# Reading an antibody interface with a transcriptional regulator

The starting design is an antibody Fv whose heavy (VH) and light (VL) variable domains sit against loops, strands and a helical patch of a transcriptional regulator.

Target: MYLCISGFLRGVNVDDSLKFDLDLKESYNSRILQLLGHRSLNAMAEGEWLLTKEQVIEISKIIGESLPTDLDLFIGVLA

Starting design: VH: QVQLVQSGAEVKKPGASVKVSCKAFGYTKGLRVSHWVRQAPGQGLEWVGWIYIHKDGTNYAQKFQGRVTMTRDTSISTAYMELSRLRSDDTAVYYCARNLSEKPNRFIWGQGTMVTVSS VL: DIQMTQSPSSVSASVGDRVTIACRASESIDNSLNWYQQRPGKAPQLLIYAADNLESGVPSRFSGSGSGTDFTLTINSLQPEDFATYYCQQRSGIPWTFGGGTKLEIK

The predicted pose of the binder on its target:
């Protein structure tokens, strides 16, 4: 199982299409899981979770990549 | 407010397939995973699986692996669950449910779809 | 899979009574436990989330307690509208699993 980040336009926008899509390496699983406070990947796998501004910053540091700051970013689990 | 409206009741013979739809109305931001749960008459609740709405991704309970297929059509905000090779013990009300990402312990449920499998 | 054992399977009670329903998980689920009320012909409705948090609009006569493996739903001073079936659900992991239900009937 690995983590994925999905980005959508903010607010009550009629355009609900996916604007950003990033699949993360499994090597980041435990660090990001601990940051988010989910008990396990299996517990997290029931849905997608809106990231806070602080969480986006910390995840960006962990993965060494910039993440969009003008979107609502969600994190989920893929098999 | 968000509402989930499911397709109408269906009567099927053993060996057939059924496809249940679940359309979201209202503000759908954060409703990115659709769960499916069923309830046989007089019985408890049983999880069937889930599907991502915006990308390829499914997870099926092992009991249904190989018989269930979940799909979606994002242009009409609709998720689907198809169950094949129906048996009489598949007779149940099938619910869709979607979590709110900002309130992860909360789910919005559809009204349910009765599927009856009888010879 | 995490098995949920719910007891009793039914209870007969009068308006004004206090009722306690138990739910046990086959392994620790911390506080990842929801309680639902289901009326005949309706979808389940959330009462309690995360073991002891009351859902908005749910009367204060409902309360939840427990953590780990043992959980309790308590209904104080039963009202006529409380006669329904109650389910616990673990959310510690997929697959979601539910207790077998408790049917609360009027005496």
């Amino acid at each position: 199982m690995y983590l994925c980040i999905s980005g959508f336009l903010r607010g009550v926008n009629v355009d609900d299409s996916l604007k950003f899509d990033l699949d993360l390496k499994e090597s980041y699983n435990s660090r990001i899981l601990q940051l988010l406070g989910h008990r396990s990947l299996n517990a997290m796998a029931e849905g997608e979770w809106l990231l806070t501004k602080e969480q986006v910053i910390e995840i960006s540091k962990i993965i060494g990549e910039s993440l969009p700051t003008d979107l609502d970013l969600f994190i989920g689990v893929l098999a | 407010q968000v509402q989930l409206v499911q397709s109408g009741a269906e009567v099927k013979k053993p060996g057939a397939s059924v496809k249940v739809s679940c359309k979201a109305f209202g503000y759908t931001k954060g409703l990115r995973v659709s769960h499916w749960v069923r309830q046989a008459p007089g019985q408890g609740l049983e999880w069937v699986g889930w599907i991502y709405i915006h990308k390829d991704g499914t997870n099926y309970a092992q009991k249904f692996q190989g018989r269930v297929t979940m799909t979606r059509d994002t242009s009409i905000s609709t998720a689907y669950m198809e169950l094949s090779r129906l048996r009489s013990d598949d007779t149940a009300v099938y619910y869709c449910a979607r979590n709110l990402s900002e309130k992860p312990n909360r789910f919005i449920w559809g009204q349910g779809t009765m599927v009856t499998v009888s010879s | 899979d995490i098995q949920m054992t719910q007891s009793p399977s039914s209870v007969s009670a009068s308006v004004g009574d206090r009722v306690t329903i138990a739910c046990r998980a086959s392994e620790s689920i911390d506080n990842s436990l929801n309680w639902y009320q289901q009326r005949p012909g309706k979808a389940p409705q959330l009462l309690i989330y995360a073991a002891d948090n009351l859902e908005s609009g749910v009367p204060s006569r409902f309360s939840g307690s427990g953590s780990g493996t043992d959980f309790t739903l308590t209904i104080n001073s039963l009202q006529p509208e409380d006669f329904a079936t109650y389910y616990c659900q673990q959310r510690s992991g997929i697959p979601w699993t539910f207790g077998g239900g408790t049917k609360l009937e009027i005496k």

Numbering runs sequentially along each chain, and binder residues carry a VH or VL label. The two domains meet at target E46, which forms a salt bridge with VL R91 and hydrogen bonds with VL W96 and VH H35. On one side, VH covers target F8, E48, F74 and L78. On the other, VL reaches target R39 and N42.

All structures and binding effects here are computed estimates that experiments would need to confirm. Each design is built on, and compared with, the best one so far, called the reference.

## Target R39 and the loop around E48

VL S28F is expected to leave affinity about where it is. The serine makes a backbone hydrogen bond to target R39, whereas phenylalanine only grazes that residue, suggesting that the bond contributes little. The reference is unchanged.

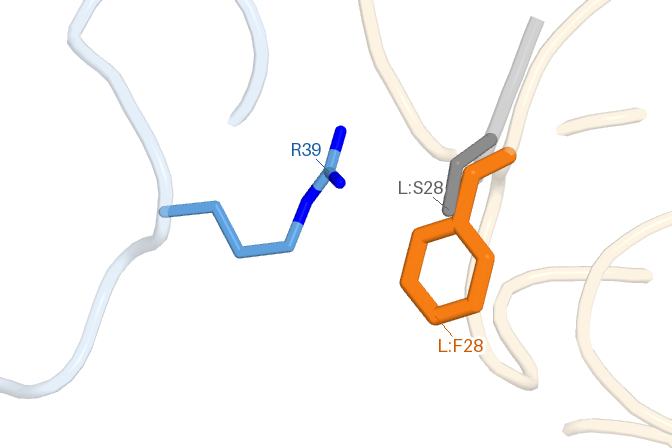
VL S28F beside target R39, with the old side chain gray, the new one orange and the target blue. Each close-up shows one of several predicted models, with close polar atoms joined by dashes; only those that persist from model to model count as bonds in the text.

Together, VH Y52K and VH G57N are predicted to help binding. The tyrosine lies against target E48 and L78 and bonds to the V77 backbone. Lysine instead forms a salt bridge with target E48 and hydrogen bonds to the A45 and G47 backbone, an oxygen-rich setting that plausibly suits its charged tip.

Where glycine hardly reaches target L78, asparagine rests against it and bonds to the A79 backbone. VH W50 loses its bond to target A45. Either mutation could supply the gain, and both enter the reference.

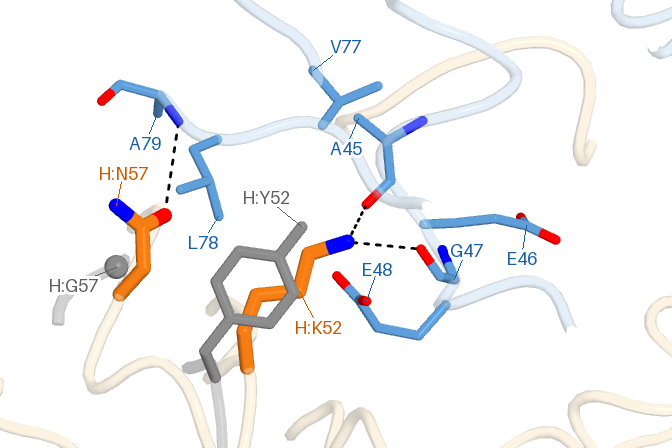
VH Y52K and VH G57N with target A45 to E48 and V77 to A79.

Following VL R91K and VL S92H, the modelled binding is far worse than the reference's. Lysine preserves the salt bridge to target E46, and both new residues bond to target R39. However, VL D30 loses its salt bridge to target R39, and VH S101 its bond to the target E48 backbone. The rearranged polar network may fit less well, though neither mutation can be singled out. Both are dropped.

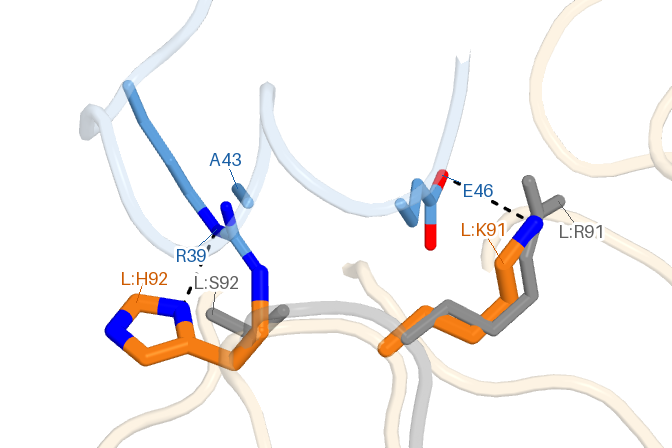
VL R91K and VL S92H with target R39, A43 and E46.

Relative to the reference, VH K52R weakens the predicted association. Arginine keeps the salt bridge to target E48 and reaches V77 and L78, but gives up lysine's bonds to the target A45 and G47 backbone. Positive charge alone seems insufficient, perhaps because arginine's broad, flat tip fits this loop less well. Lysine stays.

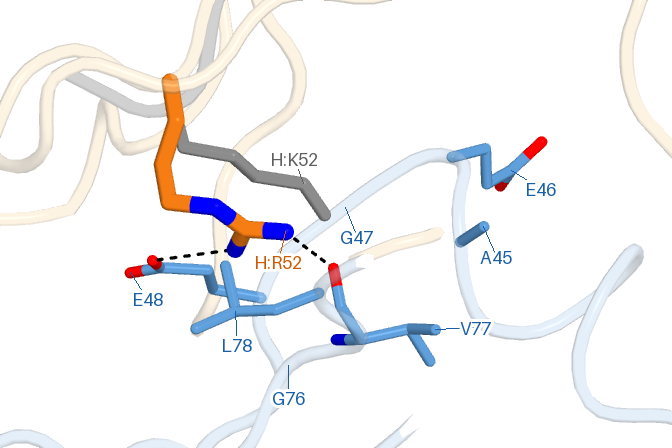
VH K52R with target A45, G47, E48, V77 and L78.

## Around the first and third VH loops

The VH K29R variant's computed affinity stays roughly level with the reference. Both side chains bond to the backbone of target L9 and G11. Arginine adds contact with target R10 and a salt bridge to D72, but exposed charge pairs often barely repay the cost of shedding water, which may apply here. The mutation is not kept.

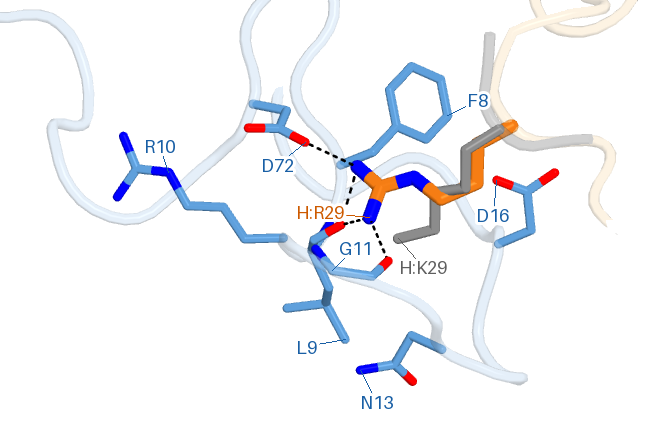
VH K29R with target L9, R10, G11 and D72.

VH F107Y is expected to leave affinity essentially intact. Either ring only brushes target E46, and the added hydroxyl finds no steady partner on the target. The reference keeps phenylalanine.

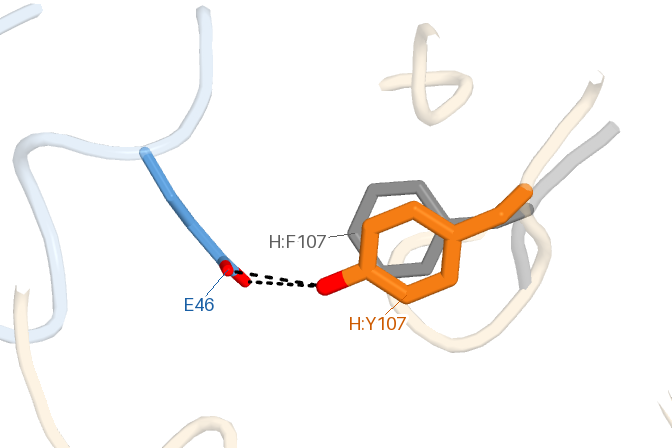
VH F107Y beside target E46.

The VH E102N mutation helps predicted binding and joins the reference. Glutamate scarcely meets target L50, and asparagine has no lasting target contact. Elsewhere, VH K29 gains a bond to the target N13 backbone and VH N59 meets target A79, while VH V33 and VH S101 each lose a contact. These shifts do not clearly explain the gain.

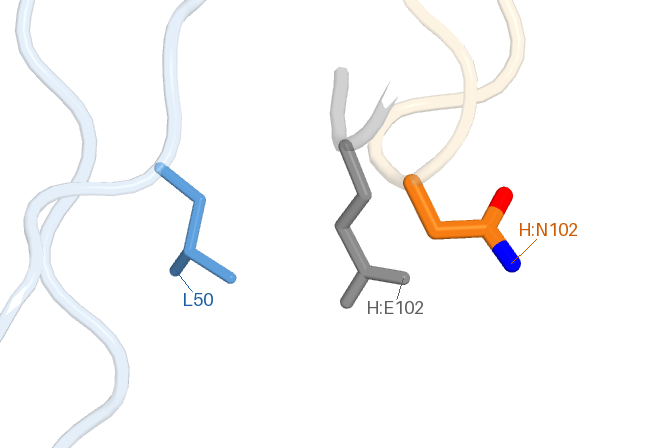
VH E102N near target L50.

With VH R32Y and VL G93A, the target is expected to be bound less well than by the reference. Tyrosine preserves arginine's packing against target F8, E48 and F74 but cannot make its salt bridge to D16. Alanine adds contact with target N42, while VH N59 leaves target A79. The lost charge pair is a plausible cause, though the alanine could also contribute. Neither is kept.

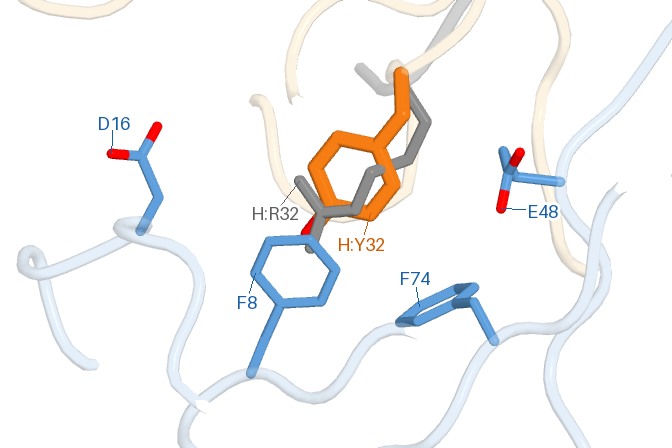
VH R32Y with target F8, D16, E48 and F74.

## The third loops of VH and VL, around target E46

Compared with the reference, VH S101V with VL S92D strengthens the modelled association. Valine lies against target F74 as serine does, offering the ring a more nonpolar neighbor. Aspartate turns a hydrogen bond with target R39 into a salt bridge. Both make chemical sense, their shares are unknown, and both are carried forward.

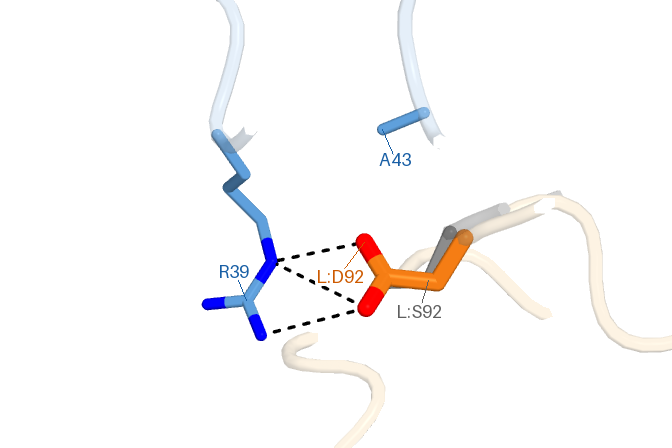
VL S92D with target R39 and A43.

The predicted affinity of the design carrying VH R106Y and VL W96Y sinks far below the reference. Neither residue at VH 106 holds a steady target contact. At VL 96, tryptophan's hydrogen bond to target E46 gives way to tyrosine's bonds to the N42 and E46 backbone. VL I94 also loses its backbone bond to target N42, and VH F107 its packing against target E46. The pair is discarded.

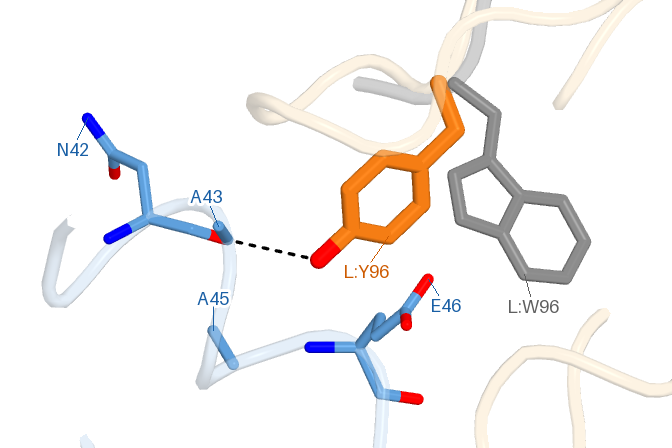
VL W96Y with target N42, A43, A45 and E46.

Pairing VH G30Y with VL W96Y is expected to lower affinity sharply. Unlike glycine, the new VH tyrosine bonds to target D72 and leans on F74. Yet VL Y96 repeats its switch to backbone bonding, and VL I94 again loses its bond to target N42. The shared VL W96Y is the likely cause of both large losses, although it is never tested alone. The reference stands.

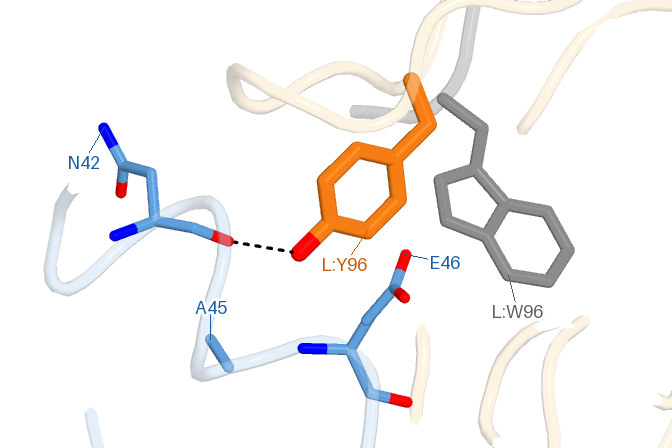
VL W96Y with target N42, A45 and E46.

## The target stretch from N42 to E48 and its flanks

The combination of VH W50V and VH K52L hurts predicted binding. Valine loses tryptophan's contact with target A79. Leucine still touches target E48 but can supply neither lysine's salt bridge nor its hydrogen bonds, and VH R32 switches its salt bridge from target D16 to E48. Lost bulk and lost polar bonding may both matter, and neither mutation is retained.

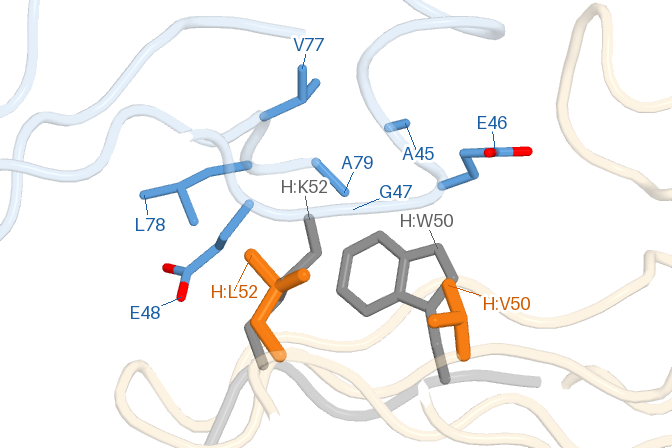
VH W50V and VH K52L with target A45 to E48 and V77 to A79.

After VH K29I and VH K52G, computed binding is far weaker than the reference's. Isoleucine trades bonds to the target L9 and G11 backbone for contact with V12. Glycine removes nearly everything VH K52 contributes, and VH R32 loses its hold on target D16 and E48. New contacts from VH W50 to target A45 and E46 apparently cannot compensate. Both lysines stay.

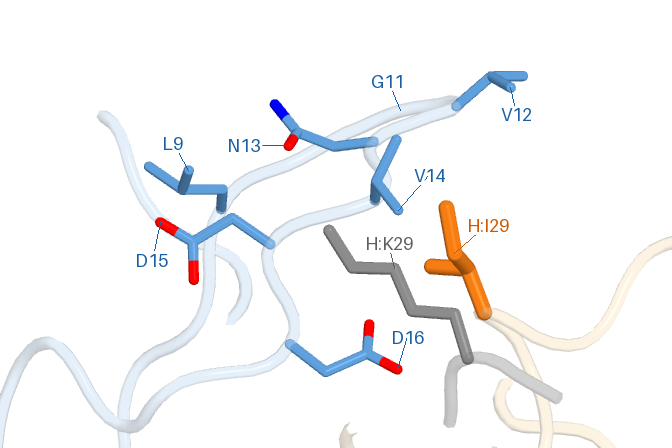
VH K29I with target L9, G11, V12 and N13.

Against the reference, VL D30S with VL I94N strengthens the predicted association. By now VL D30 touches target R39 without a salt bridge, and serine preserves that contact, so the charge may be redundant beside VL D92. Asparagine keeps a backbone bond to target N42 and shifts its packing from A45 and E46 to N42 and A45. Their effects cannot be separated, and both enter the reference.

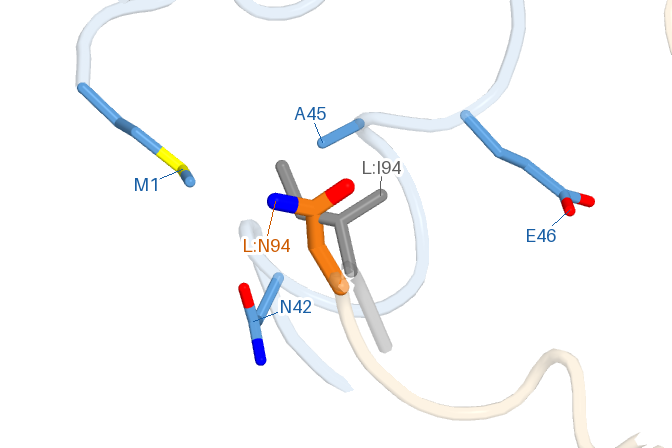
VL I94N with target M1, N42, A45 and E46.

With VH K52V and VH H54Y, expected affinity falls far below the reference. Valine cannot reproduce lysine's bonds around target E48, and tyrosine replaces a histidine that rests on target F8. This design cannot be placed reliably on the target, so its contacts and the cause of the loss remain uncertain. It is set aside.

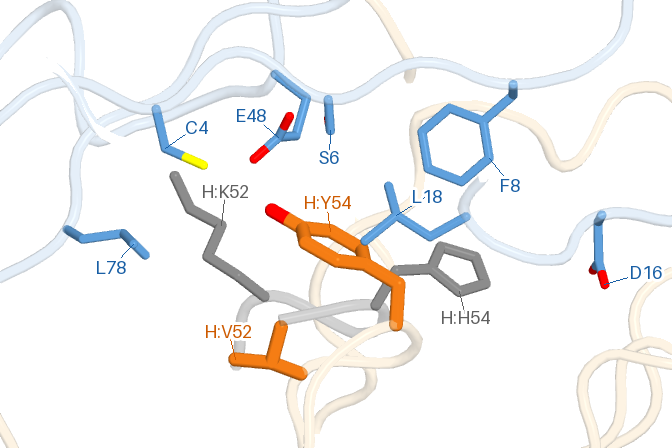
VH K52V and VH H54Y with target F8, E48 and L78.

## The interface as a whole

The best design carries VH Y52K, G57N, S101V and E102N, together with VL D30S, S92D and I94N. It is predicted to bind far better than the start, and its interface is modelled with confidence.

Final design: VH: QVQLVQSGAEVKKPGASVKVSCKAFGYTKGLRVSHWVRQAPGQGLEWVGWIKIHKDNTNYAQKFQGRVTMTRDTSISTAYMELSRLRSDDTAVYYCARNLVNKPNRFIWGQGTMVTVSS VL: DIQMTQSPSSVSASVGDRVTIACRASESISNSLNWYQQRPGKAPQLLIYAADNLESGVPSRFSGSGSGTDFTLTINSLQPEDFATYYCQQRDGNPWTFGGGTKLEIK

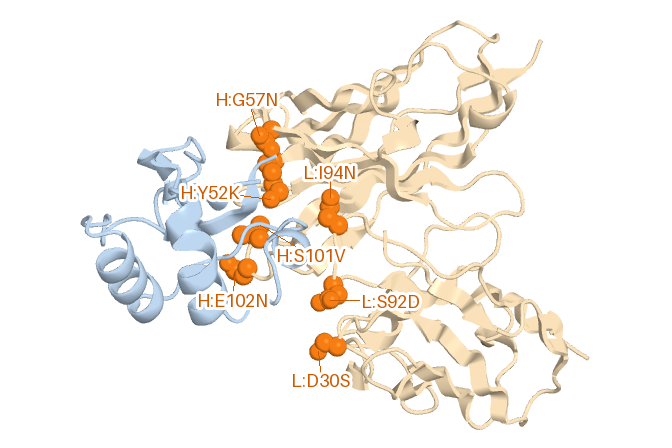
The final complex, with the target pale blue, the binder pale orange and side chains that differ from the start as orange spheres.

The predictions favor a binder that grips the target's A45 to E48 stretch through both its charges and its backbone. Lysine at VH 52 does both, while VL R91, VL W96 and VH H35 surround target E46. On the flanks, the favored designs match charges: VH R32 with target D16, VH K55 with target D21, and VL D92 with target R39. They also place asparagines at VH 57 and VL 94, beside target A79 and N42, and accept either lysine or arginine at VH 29 to bond with the target backbone.

The predictions argue against replacing VH K52, even with arginine. Less directly, because the mutations come in pairs, they disfavor tyrosine at VL 96 or VH 32, and VL R91K combined with VL S92H. Extra contacts at the edge appear to count for less than preserving the polar fit around target E46 and E48.